# Reading a minibinder interface on Ribonuclease P protein component 1

A phenylalanine near the C-terminus of Ribonuclease P protein component 1 offers a flat, oily ring at one end of a site rich in charged side chains. Our binder, a 94-residue miniprotein, meets this target with two helices and a loop. Every structure and binding outcome here comes from computation, with no experimental measurement behind it.

Target sequence: MITPRNIFRHELIGLSVRIARSVHRDIQGISGRVVDETRNTLRIEMDDGREITVPKGIAVFHFRTPQGELVEIDGRALVARPEERIKKKFRKP

Starting binder: HRRLREREEELERKLLETWRKKRRMIRKLRRLRRMLRAGGGMSRRRRRRIERLIQEMERASWAVHDVDLDDIDALDRAIRMLENIIREYDRLMQ

Here is the predicted structure of the unmutated complex.
Amino acid sequence: MITPRNIFRHELIGLSVRIARSVHRDIQGISGRVVDETRNTLRIEMDDGREITVPKGIAVFHFRTPQGELVEIDGRALVARPEERIKKKFRKP
Amino acid sequence: HRRLREREEELERKLLETWRKKRRMIRKLRRLRRMLRAGGGMSRRRRRRIERLIQEMERASWAVHDVDLDDIDALDRAIRMLENIIREYDRLMQ
Repeated sequence: MITPRNIFRHELIGLSVRIARSVHRDIQGISGRVVDETRNTLRIEMDDGREITVPKGIAVFHFRTPQGELVEIDGRALVARPEERIKKKFRKP
Repeated sequence: HRRLREREEELERKLLETWRKKRRMIRKLRRLRRMLRAGGGMSRRRRRRIERLIQEMERASWAVHDVDLDDIDALDRAIRMLENIIREYDRLMQ
């Protein structure tokens, strides 16, 4: 189950997202759903159907868990594909 | 313990497969949403079929996030659910 503690290890596709802060002020407040993810970017589809691609490292994101909790994550922590992020869960010291 | 490591590797493999199938479904969901926005002479019956499939895909995406990552059987059920929905999409688009 995705939780606030493990969301950074999870794939992000399908989650509700909002750009809380960014060095590019014109994208602040944009919200929608994650429809694609690369090593360095998220692609967000807004309710009107427009899509934008946002570099992870320039923004702070708000994601909403299935339980409705709001999770704030600095996009720099999300750089890497989900396959790489999940390996930290399965490779314990 | 070797058995614990083998189980973890199987869980990771199933999880990655589940995520791969979900990404594929989400790409199809995006196409369906675009079709509804375009409108373009679509019959009322066809529009309702597309809307129902979109709702199903949205529920499935939600369900995948809710799956217990330590439960191989739950992951297998999620994979089957995603495959079935993708087949429904394929039939709708024929």

The binder's first helix runs from that phenylalanine, target F90, past target I86 and E11 to a strand surface around target V35 and E45. Its second helix and the following loop lie near the target's N-terminus. Each trial makes replacements in the current lead, meaning the best binder so far, and is judged against it.

## Trial 1: L16V

Binder L16, in the first helix, rests against target E83. When you put L16V into the binder, predicted affinity falls. The variant has no reliable pose, but valine may be too short to reach E83, and it favors helices less than leucine does.

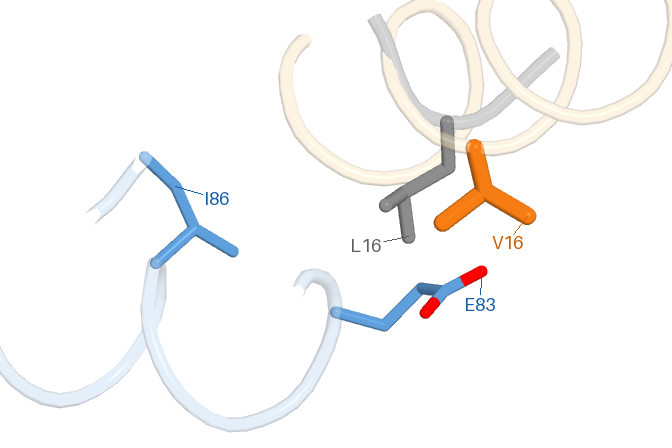
L16V near target E83 and I86, with the old side chain gray, the new one orange and target residues blue. These views use one predicted model apiece and draw its polar contacts as dashes; the description keeps to bonds found in a majority of the models.

## Trial 2: W19V

A turn along, binder W19 nestles among target H10, E11, P82 and I86. Note that W19V weakens predicted affinity. No dependable pose emerges; presumably a small valine cannot cover the surface that the broad indole ring spans.

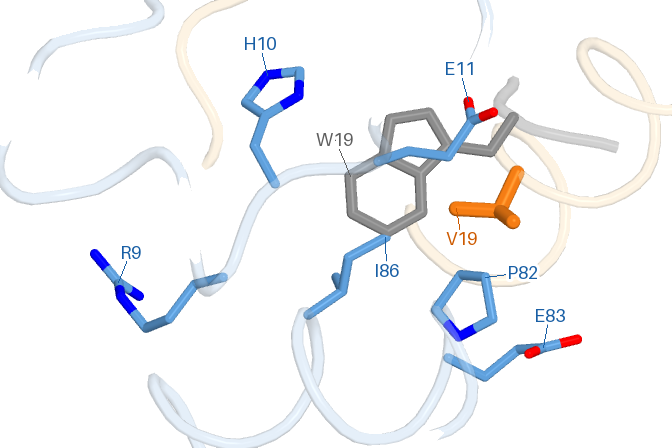
W19V with target H10, E11, P82 and I86.

## Trial 3: E12D

Binder E12, also in the first helix, lies against target F90. The predicted outcome for E12D is a loss of affinity. Its placement is uncertain, but aspartate keeps the charge while dropping a methylene, which may leave less nonpolar surface for the ring.

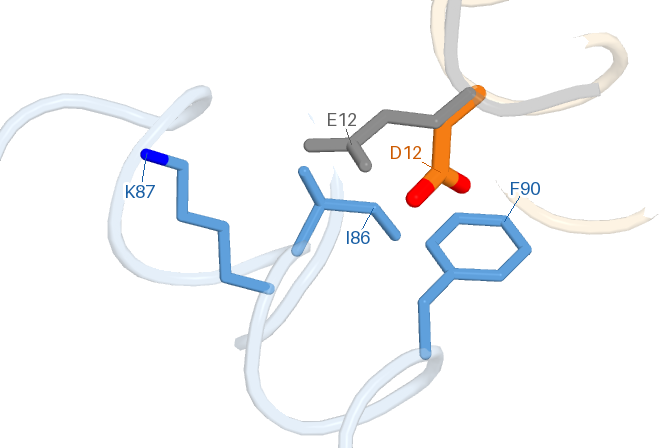
E12D, laid onto the earlier design's pose, with target I86, K87 and F90.

## Trial 4: R37T

Late in the first helix, binder R37 forms a salt bridge with target E45 and touches target G49. For the R37T variant, we'd expect binding to be weaker than the current lead's. The new contacts cannot be trusted, though threonine lacks the charge and length for that bridge, a plausible cause.

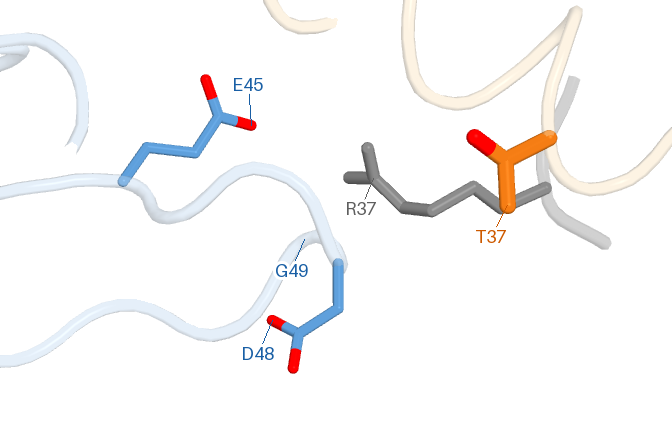
R37T with target E45, D48 and G49.

## Trial 5: I26M and R33N

In the first helix, binder I26 covers target I13 and V35. Binder R33 pairs with target E45 while pressing against the target's own, like-charged R33. Relative to the current lead, modelled binding deteriorates with I26M and R33N. Without a clear pose or separate variants, neither replacement can take the blame, and the starting design stays in place.

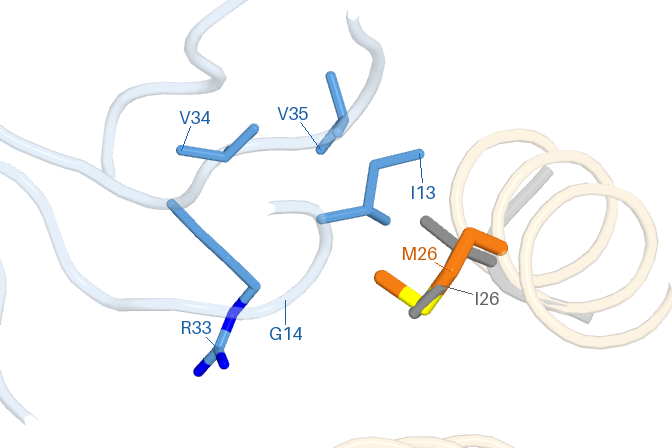
I26M with target I13, R33 and V35.

## Trial 6: E12L

Binder E12 sets a charged side chain against target F90. When you put E12L into the binder, predicted affinity rises, and this variant becomes the current lead. Leucine keeps the F90 contact, and elsewhere binder H65 gains a hydrogen bond to the backbone of target I13. Read alongside E12D, this suggests that the ring rewards a larger nonpolar surface at position 12.

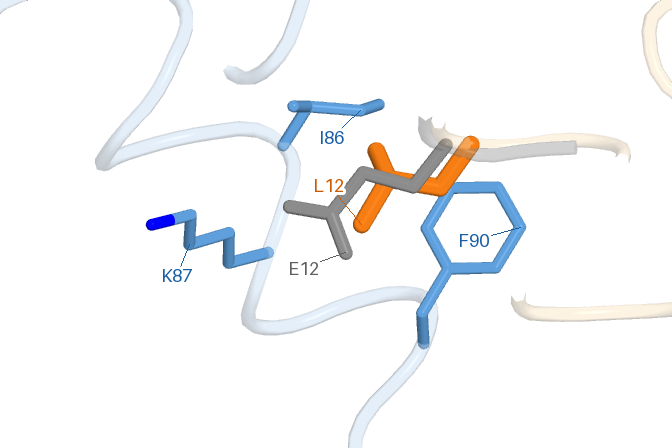
E12L with target I86, K87 and F90.

## Trial 7: W19R

Arginine replaces binder W19, which spans target H10, E11, P82 and I86. Note that W19R greatly weakens predicted affinity. No convincing pose results. Arginine is long, but a flexible, charged chain is probably a poor substitute for a rigid aromatic face.

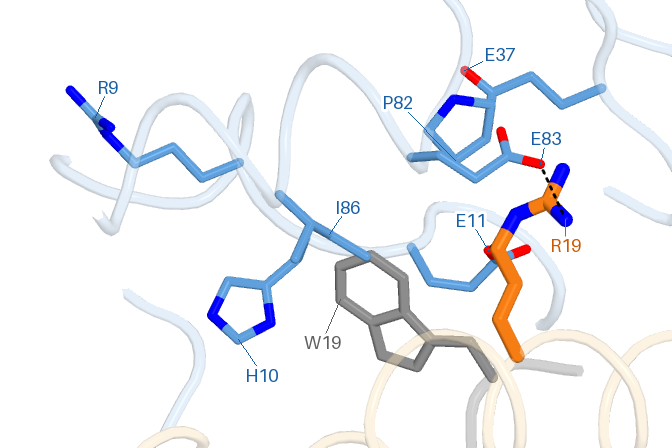
W19R with target H10, E11, P82 and I86.

## Trial 8: W19R and H65Q

Here W19R comes with H65Q in the second helix. Binder H65 touches target I2, G14, L15 and P66, makes a backbone-to-backbone hydrogen bond with I2, and bonds to the backbone of target I13. The predicted outcome is a large loss of affinity, with the pose unresolved. Since W19R alone is already very costly, we learn little about H65Q.

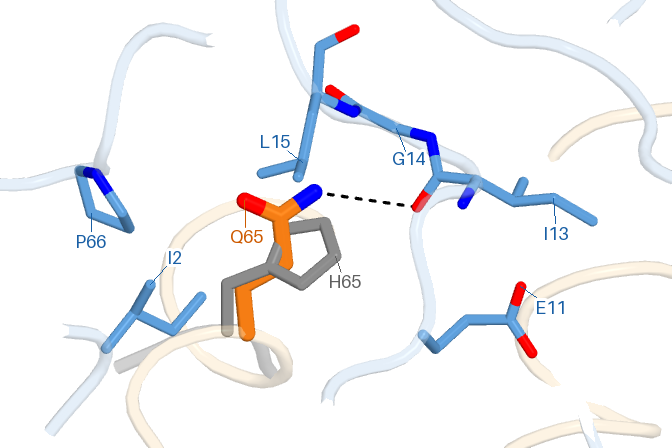
H65Q with target I2, I13, G14, L15 and P66.

## Trial 9: L11Y

In the current lead, L11 of the first helix only grazes target F90. For the L11Y variant, we'd expect binding on par with the current lead's. Tyrosine does settle against F90, but the fuller contact brings no evident benefit, so leucine stays.

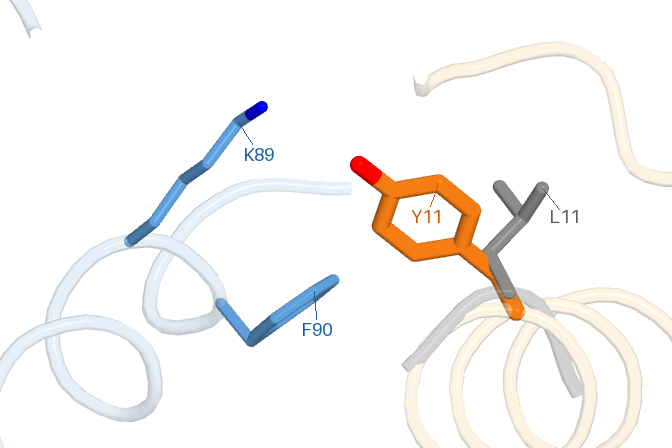
L11Y with target K89 and F90.

## Trial 10: L16Q

Glutamine replaces binder L16, which leans on target E83. Relative to the current lead, computed binding deteriorates. Glutamine still touches E83, so the contacts alone do not explain the loss. Together with L16V, it hints that leucine's combination of reach and nonpolar character matters.

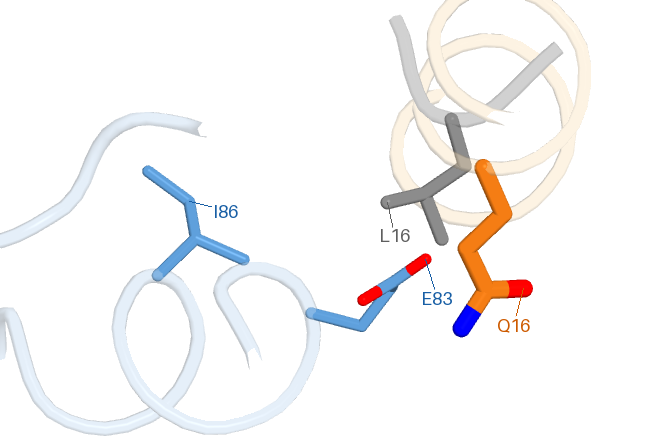
L16Q with target E83 and I86.

## Trial 11: L11F

Binder L11, still just brushing target F90, now becomes phenylalanine. When you put L11F into the binder, predicted affinity holds. The new ring meets F90, as tyrosine does, and is likewise not kept. This position seems tolerant of several bulky side chains.

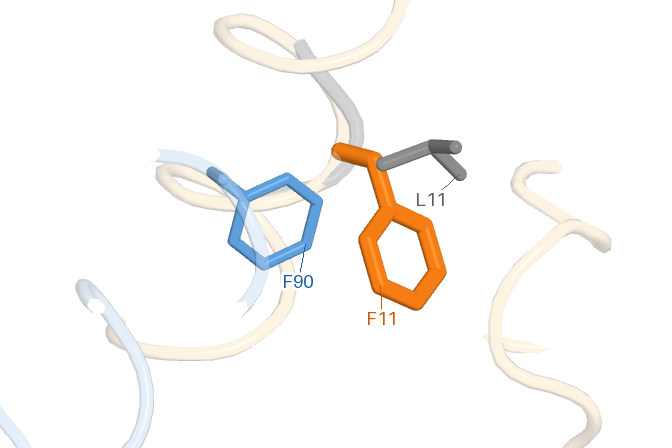
L11F with target F90.

## Trial 12: R30V and L69T

Binder R30, in the first helix, touches target V35 and pairs with target E51, but sits near the like charge of target R43. Binder L69, in the loop, rests on target H10. Note that R30V with L69T improves predicted affinity, so both carry forward.

Binder V30 now fits against target V35 and E45, and binder T69 hydrogen-bonds to target K89. Binder R34 takes over the bridge to target E51, while binder R37 reaches target D48 but also nears the like-charged target R33. Relief of repulsion from R43 is a plausible reason, though this trial cannot separate the two replacements.

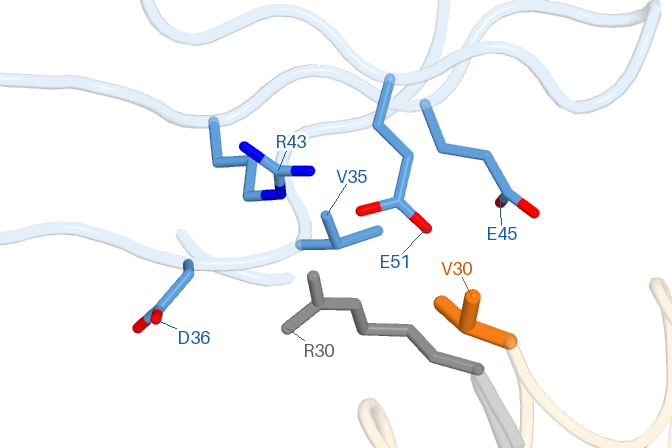
R30V with target V35, R43, E45 and E51.

## Trial 13: W19R

In the new current lead, W19 still lies across target H10, E11, P82 and I86. The predicted outcome for W19R is a large loss of affinity.

Arginine touches target E11 and P82 and forms a salt bridge with E11, but gives up H10 and I86. Binder K22 loses its own bridge to E11, and added contacts around target F90 and K87 do not compensate. The new salt bridge apparently just displaces an existing one, at the price of aromatic packing.

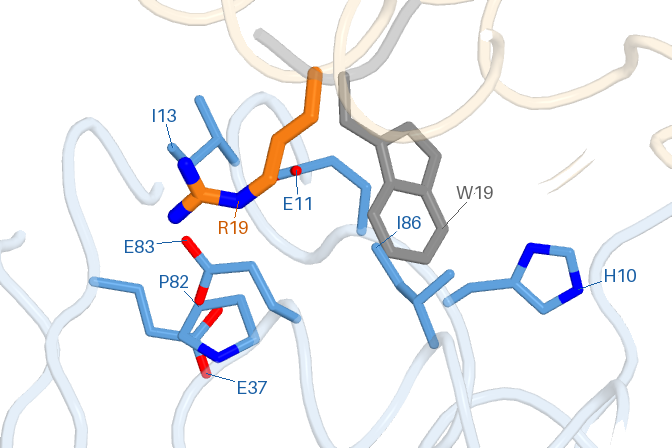
W19R with target H10, E11, I13, P82 and I86.

## Trial 14: D70E

Binder D70, in the loop, makes only glancing contact with target K89. For the D70E variant, we'd expect binding to match the current lead's. The longer glutamate forms a salt bridge with K89, perhaps offset by the cost of shedding water and ordering flexible chains. Aspartate stays.

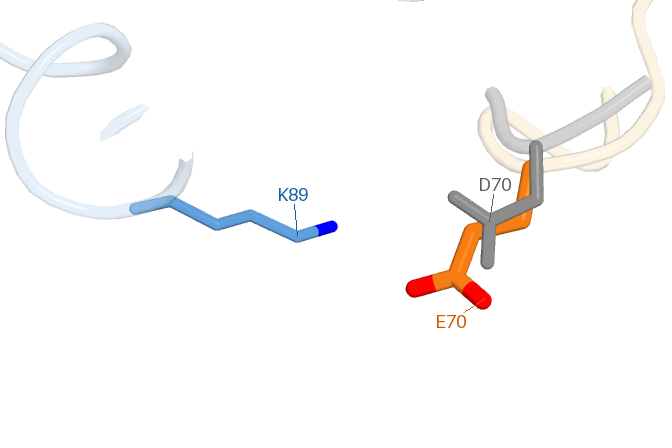
D70E with target K89.

## Trial 15: T69L

Binder T69 hydrogen-bonds to target K89, and T69L restores the original leucine. Relative to the current lead, predicted binding persists essentially unchanged, so threonine stays. Leucine contacts target H10 and K89; binder E8 and L11 meet target F90, and binder W62 bonds to the backbone of target P66. Because undoing L69T makes so little difference, R30V probably supplies the gain in trial 12.

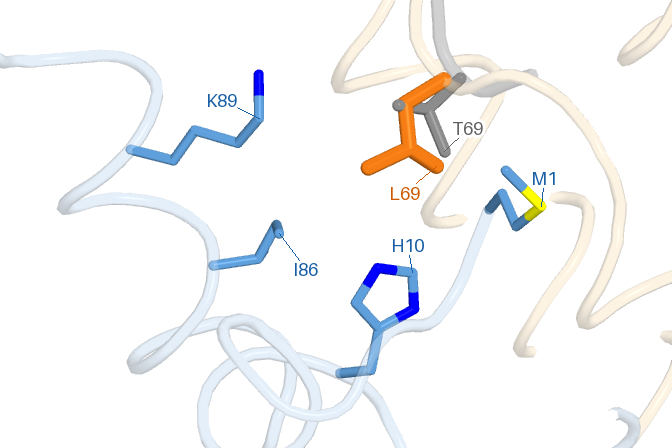
T69L with target M1, H10, I86 and K89.

## Trial 16: D66A

At the end of the second helix, binder D66 hydrogen-bonds to target Q67. When you put D66A into the binder, predicted affinity rises, making this the current lead.

Alanine itself scarcely reaches target M1. Elsewhere, binder L11 settles on target F90, binder R23 lies against target E11, and binder W62 bonds to the backbone of target P66. Removing a charge may let the binder seat more comfortably. The L11 and W62 contacts also appear in trial 15 without a gain, however, so they are unlikely to be the whole explanation.

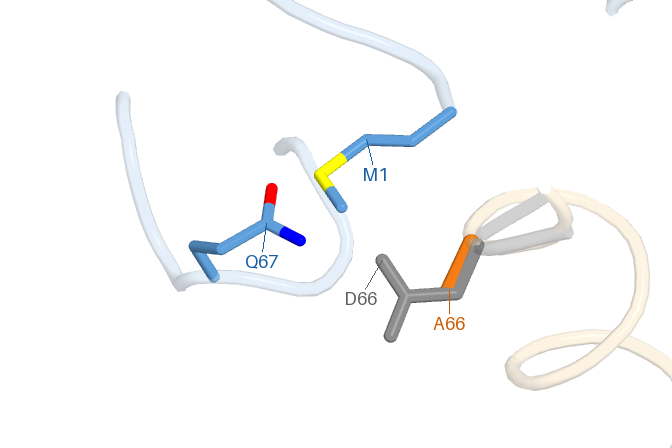
D66A with target M1 and Q67.

## Trial 17: W19R

With D66A in place, binder W19 retains its contacts with target H10, E11, P82 and I86. Note that W19R weakens predicted affinity, though less drastically than before. Arginine again touches P82 and bridges to E11, leaving H10 and I86. Binder K22 and R23 both lose their bridges to E11, and R23 gains one to target D36. Lost packing and competition for one glutamate are the likely costs.

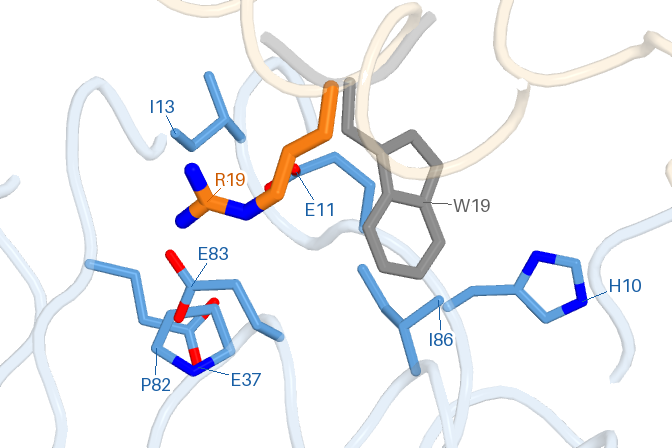
W19R with target H10, E11, E37, P82 and I86.

## Trial 18: E51A

The binder's own E51, in the second helix, has no lasting contact with the target. The predicted outcome for E51A is no appreciable change in affinity. Alanine makes no steady contact either, as suits a position away from the interface, and it is not kept.

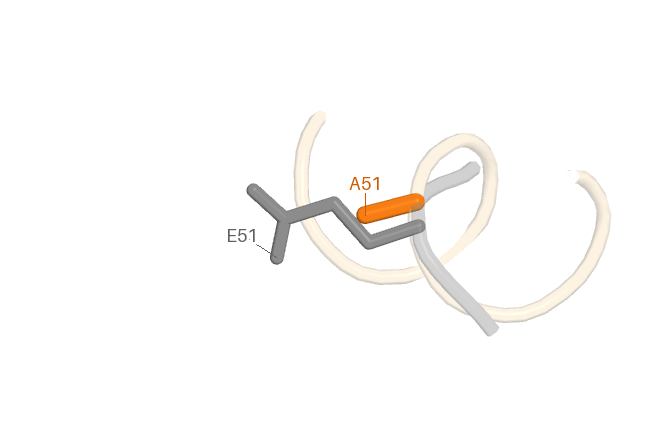
E51A, with no target residue close enough to be drawn.

## The final design

The best design overall is that of trial 16, carrying E12L, R30V, D66A and L69T. It is predicted to bind far better than the start, and its interface is modelled with confidence.

Final binder: HRRLREREEELLRKLLETWRKKRRMIRKLVRLRRMLRAGGGMSRRRRRRIERLIQEMERASWAVHAVDTDDIDALDRAIRMLENIIREYDRLMQ

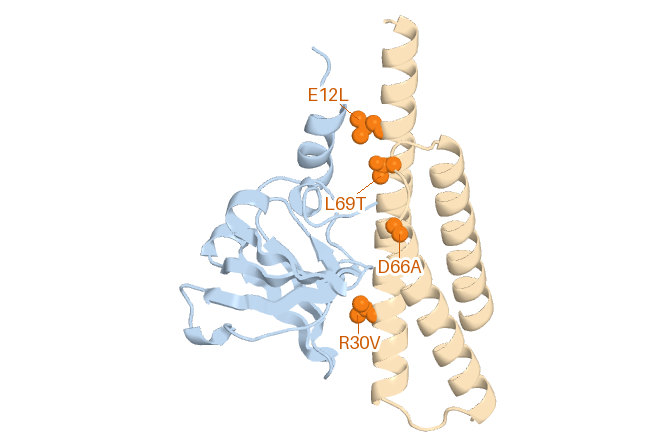
The whole final complex, with the target pale blue, the binder pale orange and side chains that differ from the start as orange spheres.

## What this target wants

The predictions favor a first helix anchored by tryptophan at binder position 19, covering target H10, E11, P82 and I86. They favor leucine at 12 against target F90, leucine at 16 against target E83, and probably a compact nonpolar residue at 30 beside target V35. Binder L15 and I26 extend this nonpolar stripe, though neither is tested alone.

Positive side chains border the stripe in the final model: binder K22 and R23 pair with target E11, binder R33 and R37 with target E45, and binder R34 with target E51. Binder H65 and V67 hold the target's N-terminal backbone, binder W62 meets target P66, and alanine is preferred to aspartate at binder position 66.

The predictions disfavor shortening binder residues 12, 16 or 37, putting polar glutamine at 16, and above all trading the tryptophan for arginine. Binder positions 11, 51, 69 and 70 tolerate the replacements tried, even though the added ring contacts and salt bridge among them bring no predicted gain.